# Varying an antibody Fv against the Blr5474 protein

The target was Blr5474, a protein from the bacterium Bradyrhizobium. The site addressed by the antibody combined an arginine-rich helix with neighbouring strands and loops.

Target sequence: MKQSISLNAKLRWPDVKDHYVVLYEGHVIGNVHRSGDSWSWSISVPMGLPDWSVGNAASLHDGIKALGNAWAAILKSTSAERLQRAWDLERAAETRNTGFESNI

Starting heavy-chain and light-chain variable domains: VH: QVQLVQSGAEVKKPGSSVKVSCKASGYTFTNQEISWVRQAPGQGLEWIGGINTYSGKTNYNAKFQGRVTITVDKSTTTAYMELSSLRSEDTAVYFCARESPDYPTYTMDVWGQGTTVTVSS VL: DIQMTQSPSSLSASVGDRVTITCKASQSIDVFLAWYQQKPGKAPKFLIYAADERASGVPDRFSGSGSGTDFTLTISSLQPEDFATYFCQQDYSRPLTFGQGTKLEIK

Modelled complex:
């Protein structure tokens, strides 16, 4: 399998050890966080997403892997124009957040 | 299914406080922020404030700063909005709403049913 | 604060008509505009985000357009269930603000 995708995970908040954001090529594409005895994962790219873009896993690593598999499938069915639109929205939103608000 | 269920209607006297609850179910509560919005009779919608359900960090409309407190209880997946020093102009339907799961927006994709607060002497 | 001004404040139309509602922002909000539908006694229902992206489950007769300060919501073929009040909302900066609403009545 030559077409694996590369993902990075980092803590969403420095002082909260059970909540990670997942990055693809420098873009935040979702998160994985602890929920009771399991880990919840979800994709959050601003475009239409299928029902299977969220789920649960037994561990952090399994959650990142499940998220990665879902993302790879979404990429196969997403045009380059649609993906670029999502990144354009992300970039515009980062400017908005930096210039006007810290978060909500 | 994703659902926000609010506490029941309240009738209050001027000068008192009201605390409205918003119980979330069907999604991971700490993934998305909760906002509070009100609608006076026959009027439009007014954003009161919001809370990050994971960190507890709040942001308030300056109009309500000092009179509103928004909190969460992660263990019951419930958000609360308390408005103090009530006056007749605070008579409205109060809604909770979660943020859209589509990053990066602050739009509200699921709303509670609303809680009518009536302030009368 | 960013003021959102809708027009018209009300309109009447027949089933099958194409209707257009406009929303103007007091300053540029890029594409950070949402549309909601609200029926009497109910909570708002999310329709459109980012000016032109339909929310999940929203029929494709609803479409949005615009950027900067001028935005439109279009219903291409009005159905009986579409009579409601429609609100725009900017999510460009806090405080989040809404238009005054447009009441759509079916003849």
């Amino acid at each position: 399998m030559k077409q694996s995708i590369s993902l990075n995970a980092k803590l969403r908040w420095p002082d909260v050890k059970d909540h990670y954001v997942v990055l693809y090529e420098g873009h935040v594409i979702g998160n994985v966080h602890r929920s009771g005895d399991s880990w919840s994962w979800s994709i959050s790219v601003p475009m239409g997403l299928p029902d299977w873009s969220v789920g649960n896993a037994a561990s952090l690593h399994d959650g990142i892997k499940a998220l990665g598999n879902a993302w790879a499938a979404i990429l196969k069915s997403t045009s380059a124009e649609r993906l670029q639109r999502a990144w354009d929205l992300e970039r515009a939103a980062e400017t908005r957040n930096t210039g006007f608000e810290s978060n909500i | 299914q994703v659902q926000l269920v609010q506490s029941g209607a309240e009738v209050k006297k001027p000068g008192s406080s009201v605390k409205v609850s918003c119980k979330a179910s069907g999604y991971t509560f700490t993934n998305q922020e909760i906002s509070w919005v009100r609608q006076a009779p026959g009027q439009g919608l007014e954003w009161i404030g919001g809370i990050n359900t994971y960190s507890g960090k709040t942001n308030y409309n300056a109009k309500f700063q000092g009179r509103v407190t928004i909190t969460v209880d992660k263990s019951t997946t419930t958000a609360y909005m308390e408005l103090s020093s009530l006056r007749s102009e605070d008579t409205a339907v109060y809604f909770c709403a979660r943020e859209s799961p589509d990053y990066p927006t602050y739009t509200m994709d699921v709303w509670g049913q609303g809680t009518t607060v009536t302030v009368s002497s | 604060d960013i003021q959102m001004t809708q027009s018209p404040s009300s309109l009447s139309a027949s089933v099958g008509d194409r209707v257009t509602i406009t929303c103007k922002a007091s300053q540029s909000i890029d594409v950070f505009l949402a549309w909601y539908q609200q029926k009497p006694g109910k909570a708002p229902k999310f329709l459109i985000y980012a000016a032109d992206e339909r929310a999940s489950g929203v029929p494709d007769r609803f479409s949005g357009s615009g950027s900067g300060t001028d935005f439109t919501l279009t219903i291409s073929s009005l159905q009986p269930e579409d009579f409601a009040t429609y609100f725009c909302q900017q999510d460009y900066s806090r405080p989040l603000t809404f238009g005054q609403g447009t009441k759509l009545e079916i003849k």

All structures and binding outcomes came from computed models of the complex, not from measurement. Residues were numbered sequentially along each chain. Each round altered the parent sequence, meaning the best design so far, and was compared with it.

## The heavy-chain loops

In round 1, the complex carrying heavy-chain Tyr106Arg was predicted to be about as stable as that of the parent sequence. This CDR-H3 tyrosine had rested against target Arg96 and hydrogen-bonded to Asn97, whereas arginine only grazed the target. New packing between heavy-chain Glu33 and target Phe100 may have compensated. Tyrosine was retained.

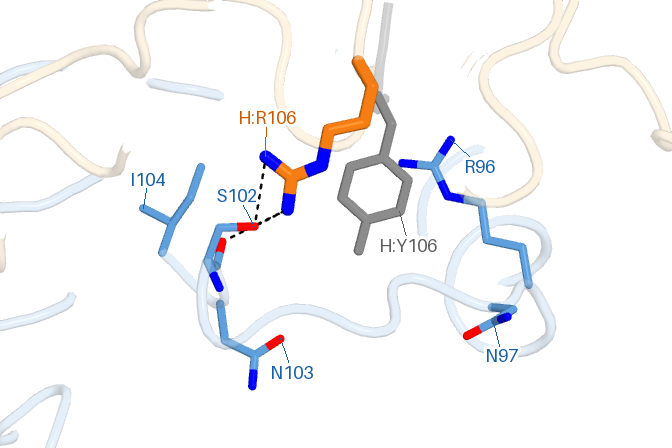
Heavy-chain Tyr106Arg, with the old side chain in gray, the new one in orange and target residues, including Arg96 and Asn97, in blue. The close-ups each come from a single predicted structure, whose polar contacts are dashed; the text goes by what most predictions agree on, which may be fewer bonds.

Round 2 gave reason to expect that heavy-chain Glu33Lys and Tyr54Asn together made binding weaker. Glu33 in CDR-H1 had lacked a consistent partner, while Tyr54 in CDR-H2 had lain against target Trp13 and Val16. The variant could not be placed reliably. Losing a ring from that hydrophobic patch was a plausible cause, but so was the charge reversal.

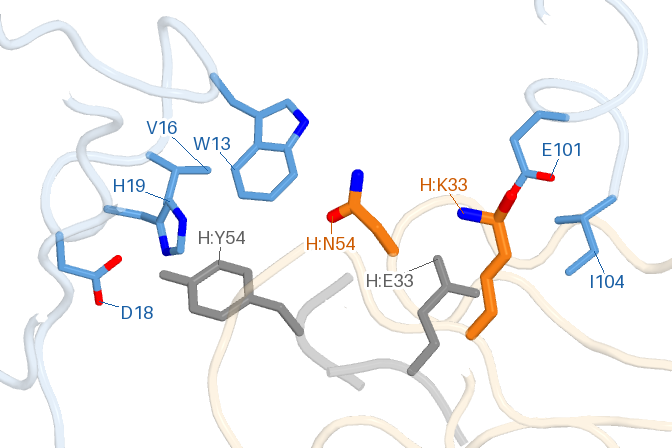
Heavy-chain Glu33Lys and Tyr54Asn with target Trp13, Val16 and Glu101.

## The light chain and the target helix

In round 3, the light-chain Asp91Gln variant seemed, as modelled, to bind far less strongly than the parent sequence. This CDR-L3 aspartate had held target Arg96 through a salt bridge and a backbone hydrogen bond. With the longer, neutral glutamine, no dependable binding mode emerged, suggesting that charge, fit or both mattered.

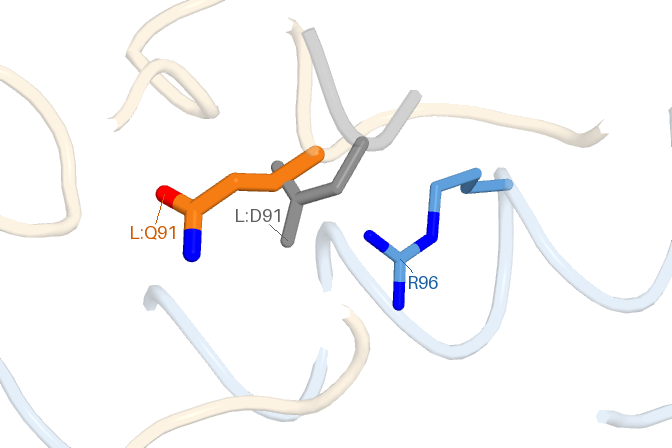
Light-chain Asp91Gln, overlaid on the parent pose, with target Arg96.

The round 4 binder, with heavy-chain Tyr54Ser and light-chain Phe32Ala, was a far weaker predicted hit. The tyrosine had covered target Trp13 and Val16, and the CDR-L1 phenylalanine had covered target Ala92, Ala93 and Arg96. Small side chains probably could not replace that packing, but the variant's placement was uncertain and neither substitution could be blamed alone.

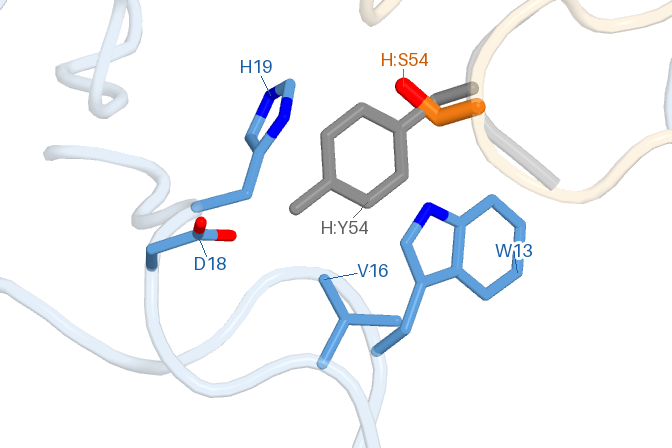
Heavy-chain Tyr54Ser, overlaid on the parent pose, with target Trp13 and Val16.

Under light-chain Glu53Lys in round 5, predicted affinity moved sharply downward. The CDR-L2 glutamate had formed salt bridges with target Arg82 and Arg85. Lysine would face these arginines with a like charge, and repulsion could explain why the model found no convincing complex.

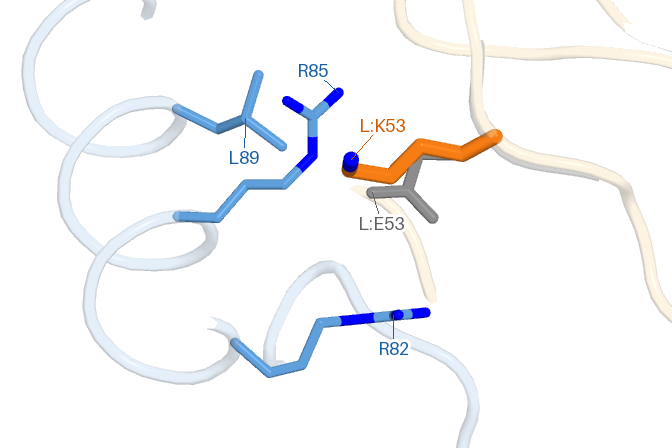
Light-chain Glu53Lys, overlaid on the parent pose, with target Arg82 and Arg85.

In terms of predicted binding, heavy-chain Asn59Ile with light-chain Ala50Trp made the round 6 binder far inferior to the parent sequence. Asn59 had made no lasting contact, while Ala50 had sat against target Leu89. Tryptophan may have been too bulky for that close approach, although the paired changes and an unreliable pose left this unresolved.

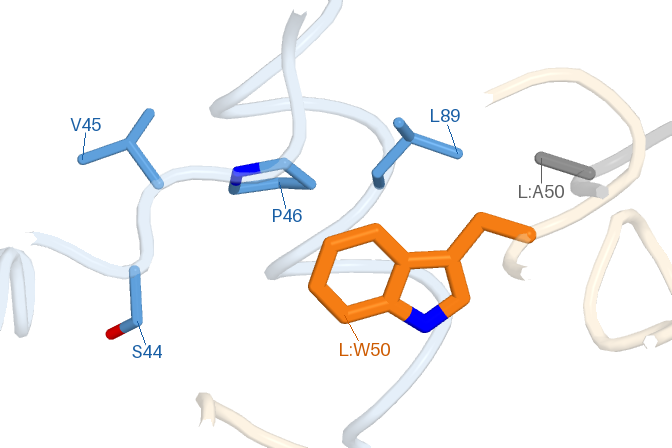
Light-chain Ala50Trp with target Pro46 and Leu89.

## CDR-H3 and the neighbouring light-chain loops

Carrying heavy-chain Asp102Asn and light-chain Arg94Ala, the modelled complex of round 7 appeared more stable. Asp102 had merely brushed target Ser44, but asparagine settled against target Pro46. Arg94 had lacked a steady partner, but alanine met target Phe100. Shedding charge beside these nonpolar residues may have helped at either position. Heavy-chain Thr30 and Asn52 also gained hydrogen bonds to target His33 and the Ser102 backbone, respectively. Both substitutions entered the parent sequence.

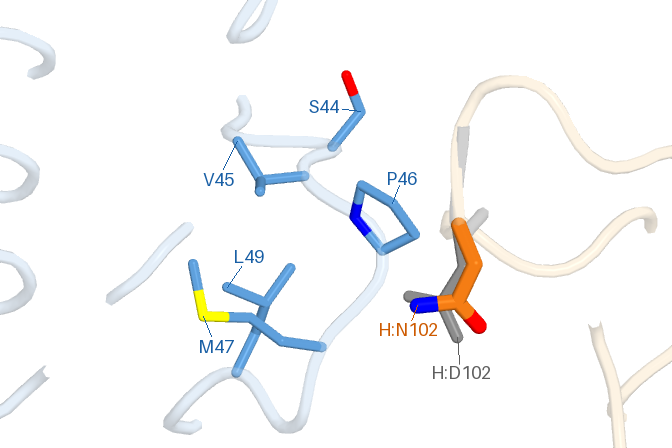
Heavy-chain Asp102Asn with target Ser44, Val45, Pro46 and Met47.

In round 8, there was reason to expect that light-chain Phe32Met made binding much weaker. The ring had spread across target Leu89, Ala92, Ala93 and Arg96, and methionine yielded no trustworthy pose. Hydrophobicity alone was apparently insufficient: a flat, rigid ring probably suited the shallow surface over the alanines better than a flexible chain.

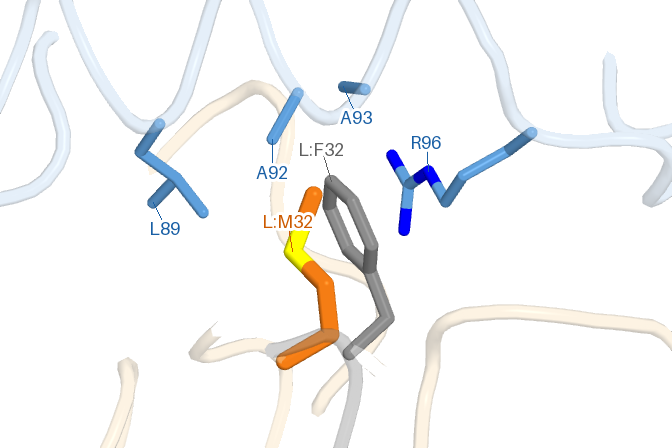
Light-chain Phe32Met with target Leu89, Ala92, Ala93 and Arg96.

The round 9 variant, heavy-chain Tyr103Asn with light-chain Phe32Val, seemed in the predictions to bind far less strongly. Tyr103 had lain against target Val28, Ser44 and Ile104 and paired its backbone with that of Ser44, while Phe32 had covered the helix. The variant had no well-defined placement, perhaps because both patches lost an aromatic partner.

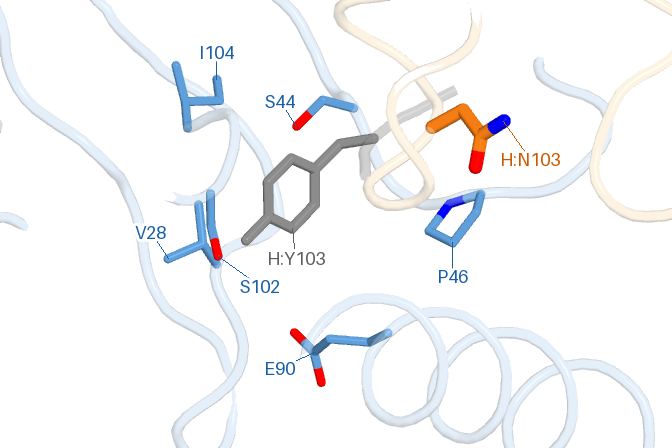
Heavy-chain Tyr103Asn with target Val28, Ser44 and Ile104.

Under heavy-chain Asn102Gly in round 10, computed affinity fell. Glycine gave up the packing on target Pro46 and only skimmed Ser44. Heavy-chain Pro104 picked up the contact with that proline, but heavy-chain Thr30, Asn52 and Tyr103 lost interactions. Removing the side chain may also have loosened the loop.

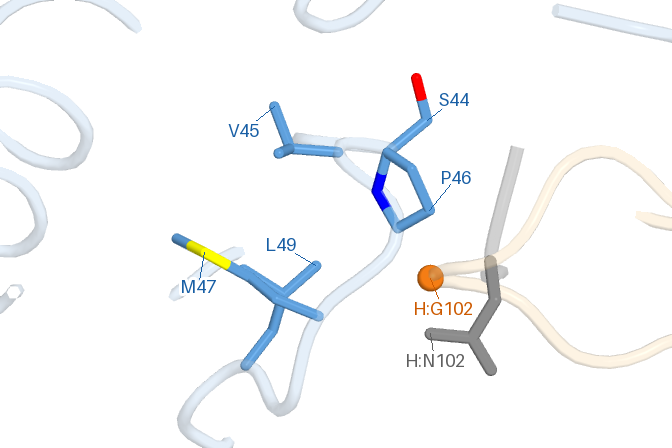
Heavy-chain Asn102Gly with target Ser44, Pro46 and Met47.

## CDR-H1 and the centre of the interface

For predicted binding, heavy-chain Asn31Gly and Glu33Thr left the round 11 binder on par with the parent sequence. Position 31 lost its hydrogen bond to target Ser40, while threonine packed against target Phe100 where glutamate had made only glancing contacts nearby. Gains and losses, here and elsewhere, apparently balanced, and the pair was not kept.

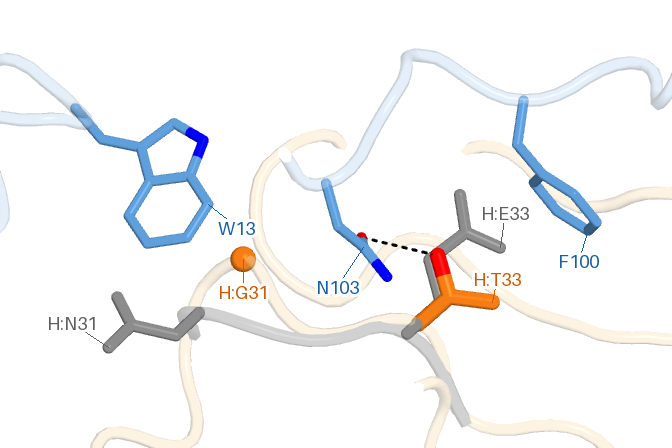
Heavy-chain Asn31Gly and Glu33Thr, with the parent overlaid on the new pose, beside target Trp13, Phe100 and Asn103.

With heavy-chain Asn31Ser and Thr105Phe in round 12, the predicted complex appeared more stable. Serine also gave up the bond to target Ser40. However, where Thr105 had scarcely reached the target, phenylalanine packed against target Pro46 and Leu89. This hydrophobic bridge between loop and helix was a plausible source of the gain, though it was never tested alone. Both substitutions were carried forward.

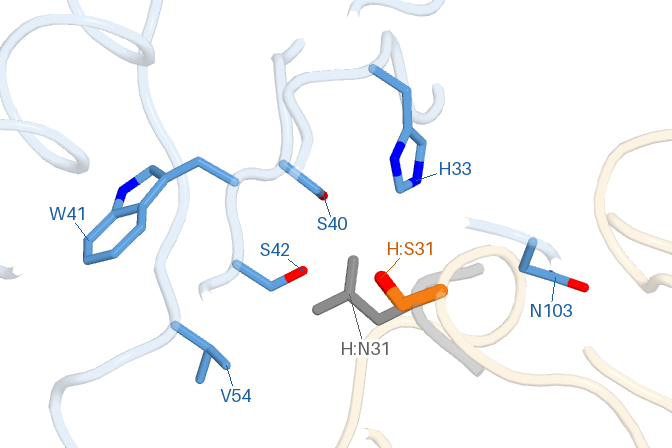
Heavy-chain Asn31Ser with target His33, Ser40 and Asn103.

In round 13, heavy-chain Asn102Gly with light-chain Asp91Thr was expected from the model to weaken binding. In the updated parent sequence, Asn102 had hydrogen-bonded to the backbone of target Val45 and Met47 and touched Pro46; glycine did none of this. Thr91 kept the backbone hydrogen bond to target Arg96 but lost the salt bridge. Their separate effects were unknown.

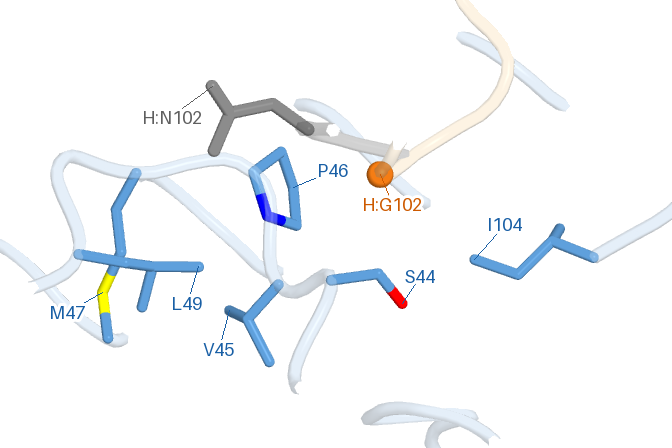
Heavy-chain Asn102Gly with target Val45, Pro46 and Met47.

It seemed from the prediction that the round 14 variant, light-chain Phe32Tyr with Tyr92Thr, bound far less strongly. Both original rings had leaned on target Arg96, and the variant could not be positioned with confidence. An added hydroxyl may have fitted poorly against the helix, or threonine may have been too short to support the arginine.

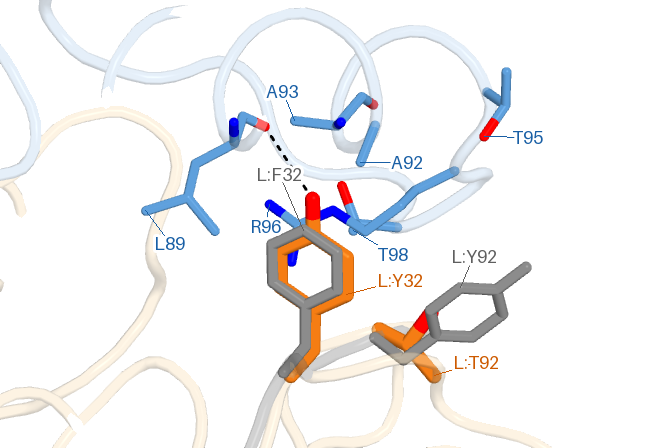
Light-chain Phe32Tyr and Tyr92Thr with target Ala92, Ala93 and Arg96.

## Around the target's Ser44 strand and adjoining loop

The round 15 binder, with heavy-chain Asn102Gly alone, was a far weaker predicted hit than the parent sequence. Its hold on target Val45, Pro46 and Met47 disappeared, and CDR-H1 contacts shifted. The larger penalty than in round 10 may have reflected the backbone hydrogen bonds that asparagine now made. The contacts did not clearly explain why round 13 was milder.

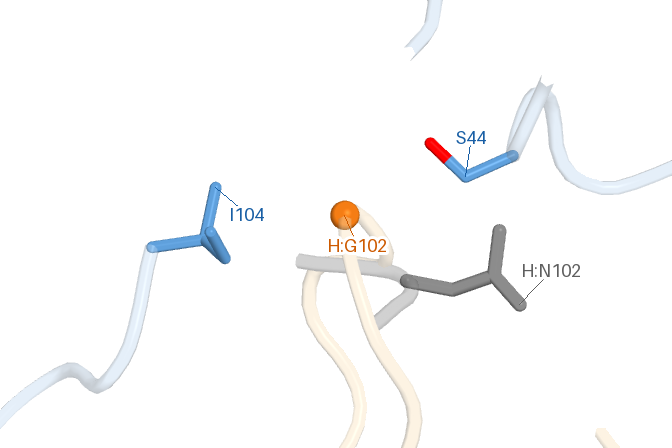
Heavy-chain Asn102Gly, with the parent overlaid on the new pose, beside target Ser44 and Ile104.

Under heavy-chain Gln32Tyr and light-chain Glu53Asn in round 16, predicted affinity moved downward. Heavy-chain position 32 only grazed target Asn103 before and after. Light-chain Asn53 lost the salt bridges to target Arg82 and Arg85 and lay loosely near Met47 and Gly48. Together with round 5, this suggested that removing the negative charge cost less than reversing it.

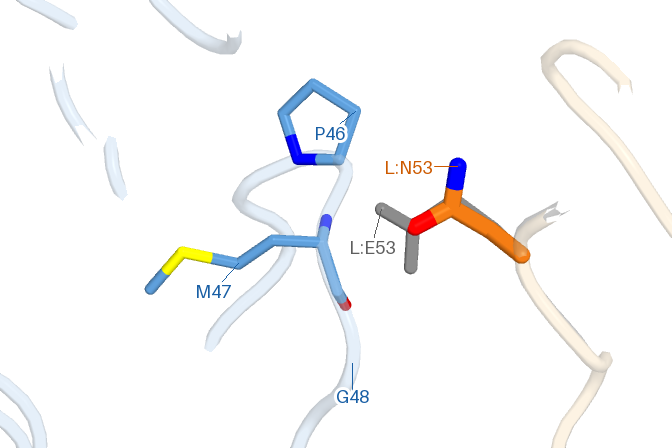
Light-chain Glu53Asn, with the parent overlaid on the new pose, beside target Pro46, Met47 and Gly48.

In terms of modelled binding, heavy-chain Pro101Arg made the round 17 binder far superior to the parent sequence. Proline had hardly engaged the target. Arginine stretched along target Ser44, Leu49 and Val54, hydrogen-bonded to Ser53 and the Ile43 backbone, and paired its own backbone with that of Val45. Its long stem, hydrogen-bonding tip and backbone NH, which proline lacks, could each have contributed. The substitution was kept.

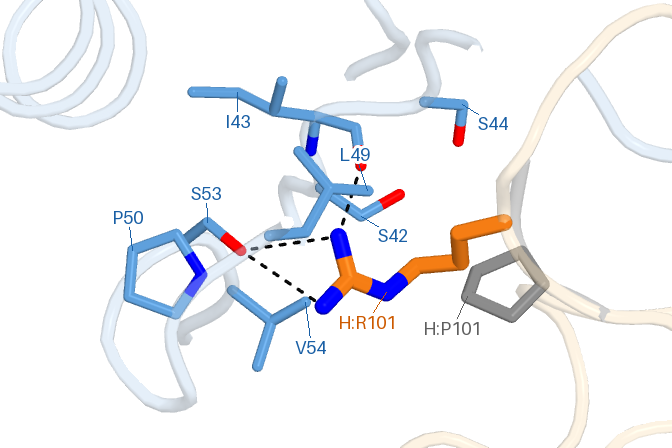
Heavy-chain Pro101Arg with target Ile43, Ser44, Leu49, Ser53 and Val54.

Carrying heavy-chain Arg101Gly, the computed complex of round 18 appeared far less stable. Only a faint contact with target Ser44 remained of the arginine's network. Since glycine also has a backbone NH, the previous gain probably depended on the arginine side chain and not simply on removing proline.

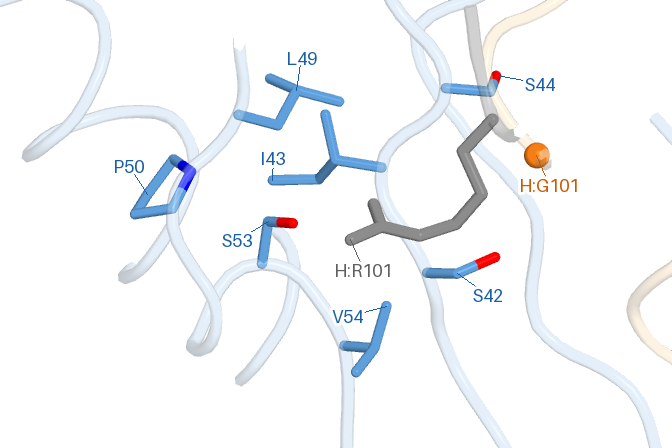
Heavy-chain Arg101Gly with target Ile43, Ser44, Leu49, Ser53 and Val54.

## The interface as a whole

The best design was that of round 17, predicted to bind far better than the start. It carried heavy-chain Asn31Ser, Pro101Arg, Asp102Asn and Thr105Phe, plus light-chain Arg94Ala.

Final sequences: VH: QVQLVQSGAEVKKPGSSVKVSCKASGYTFTSQEISWVRQAPGQGLEWIGGINTYSGKTNYNAKFQGRVTITVDKSTTTAYMELSSLRSEDTAVYFCARESRNYPFYTMDVWGQGTTVTVSS VL: DIQMTQSPSSLSASVGDRVTITCKASQSIDVFLAWYQQKPGKAPKFLIYAADERASGVPDRFSGSGSGTDFTLTISSLQPEDFATYFCQQDYSAPLTFGQGTKLEIK

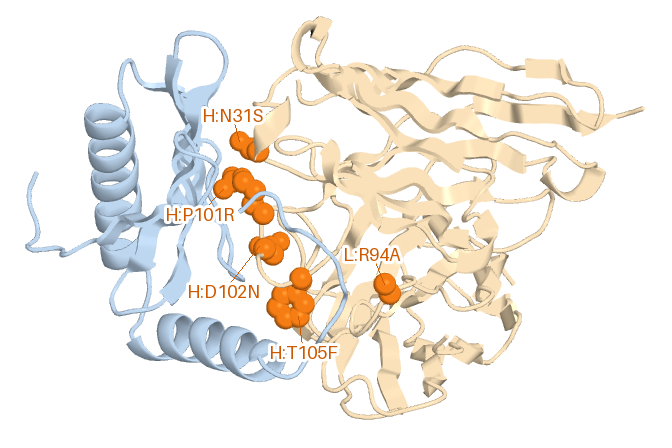
The final complex, with the target in pale blue, the binder in pale orange and side chains that differ from the start as orange spheres.

Along the target's Ile43 to Val54 stretch, the predictions favored a CDR-H3 that combined packing with hydrogen bonds to the backbone, using arginine at heavy-chain position 101 and asparagine at 102. They also favored nonpolar contact from heavy-chain Tyr54, Tyr103 and Phe105 and light-chain Ala94, although that evidence came only from paired substitutions.

Along the helix, they favored acidic partners for the arginines: light-chain Glu53 opposite target Arg82 and Arg85, and light-chain Asp91 opposite target Arg96. Between these, the preferred light-chain residues were phenylalanine at 32 and, less certainly, a small residue at 50, with tyrosine alongside at 92. The clearest choices to avoid were glycine at heavy-chain 101 or 102, a positive charge at light-chain 53, glutamine at light-chain 91, and replacing light-chain Phe32.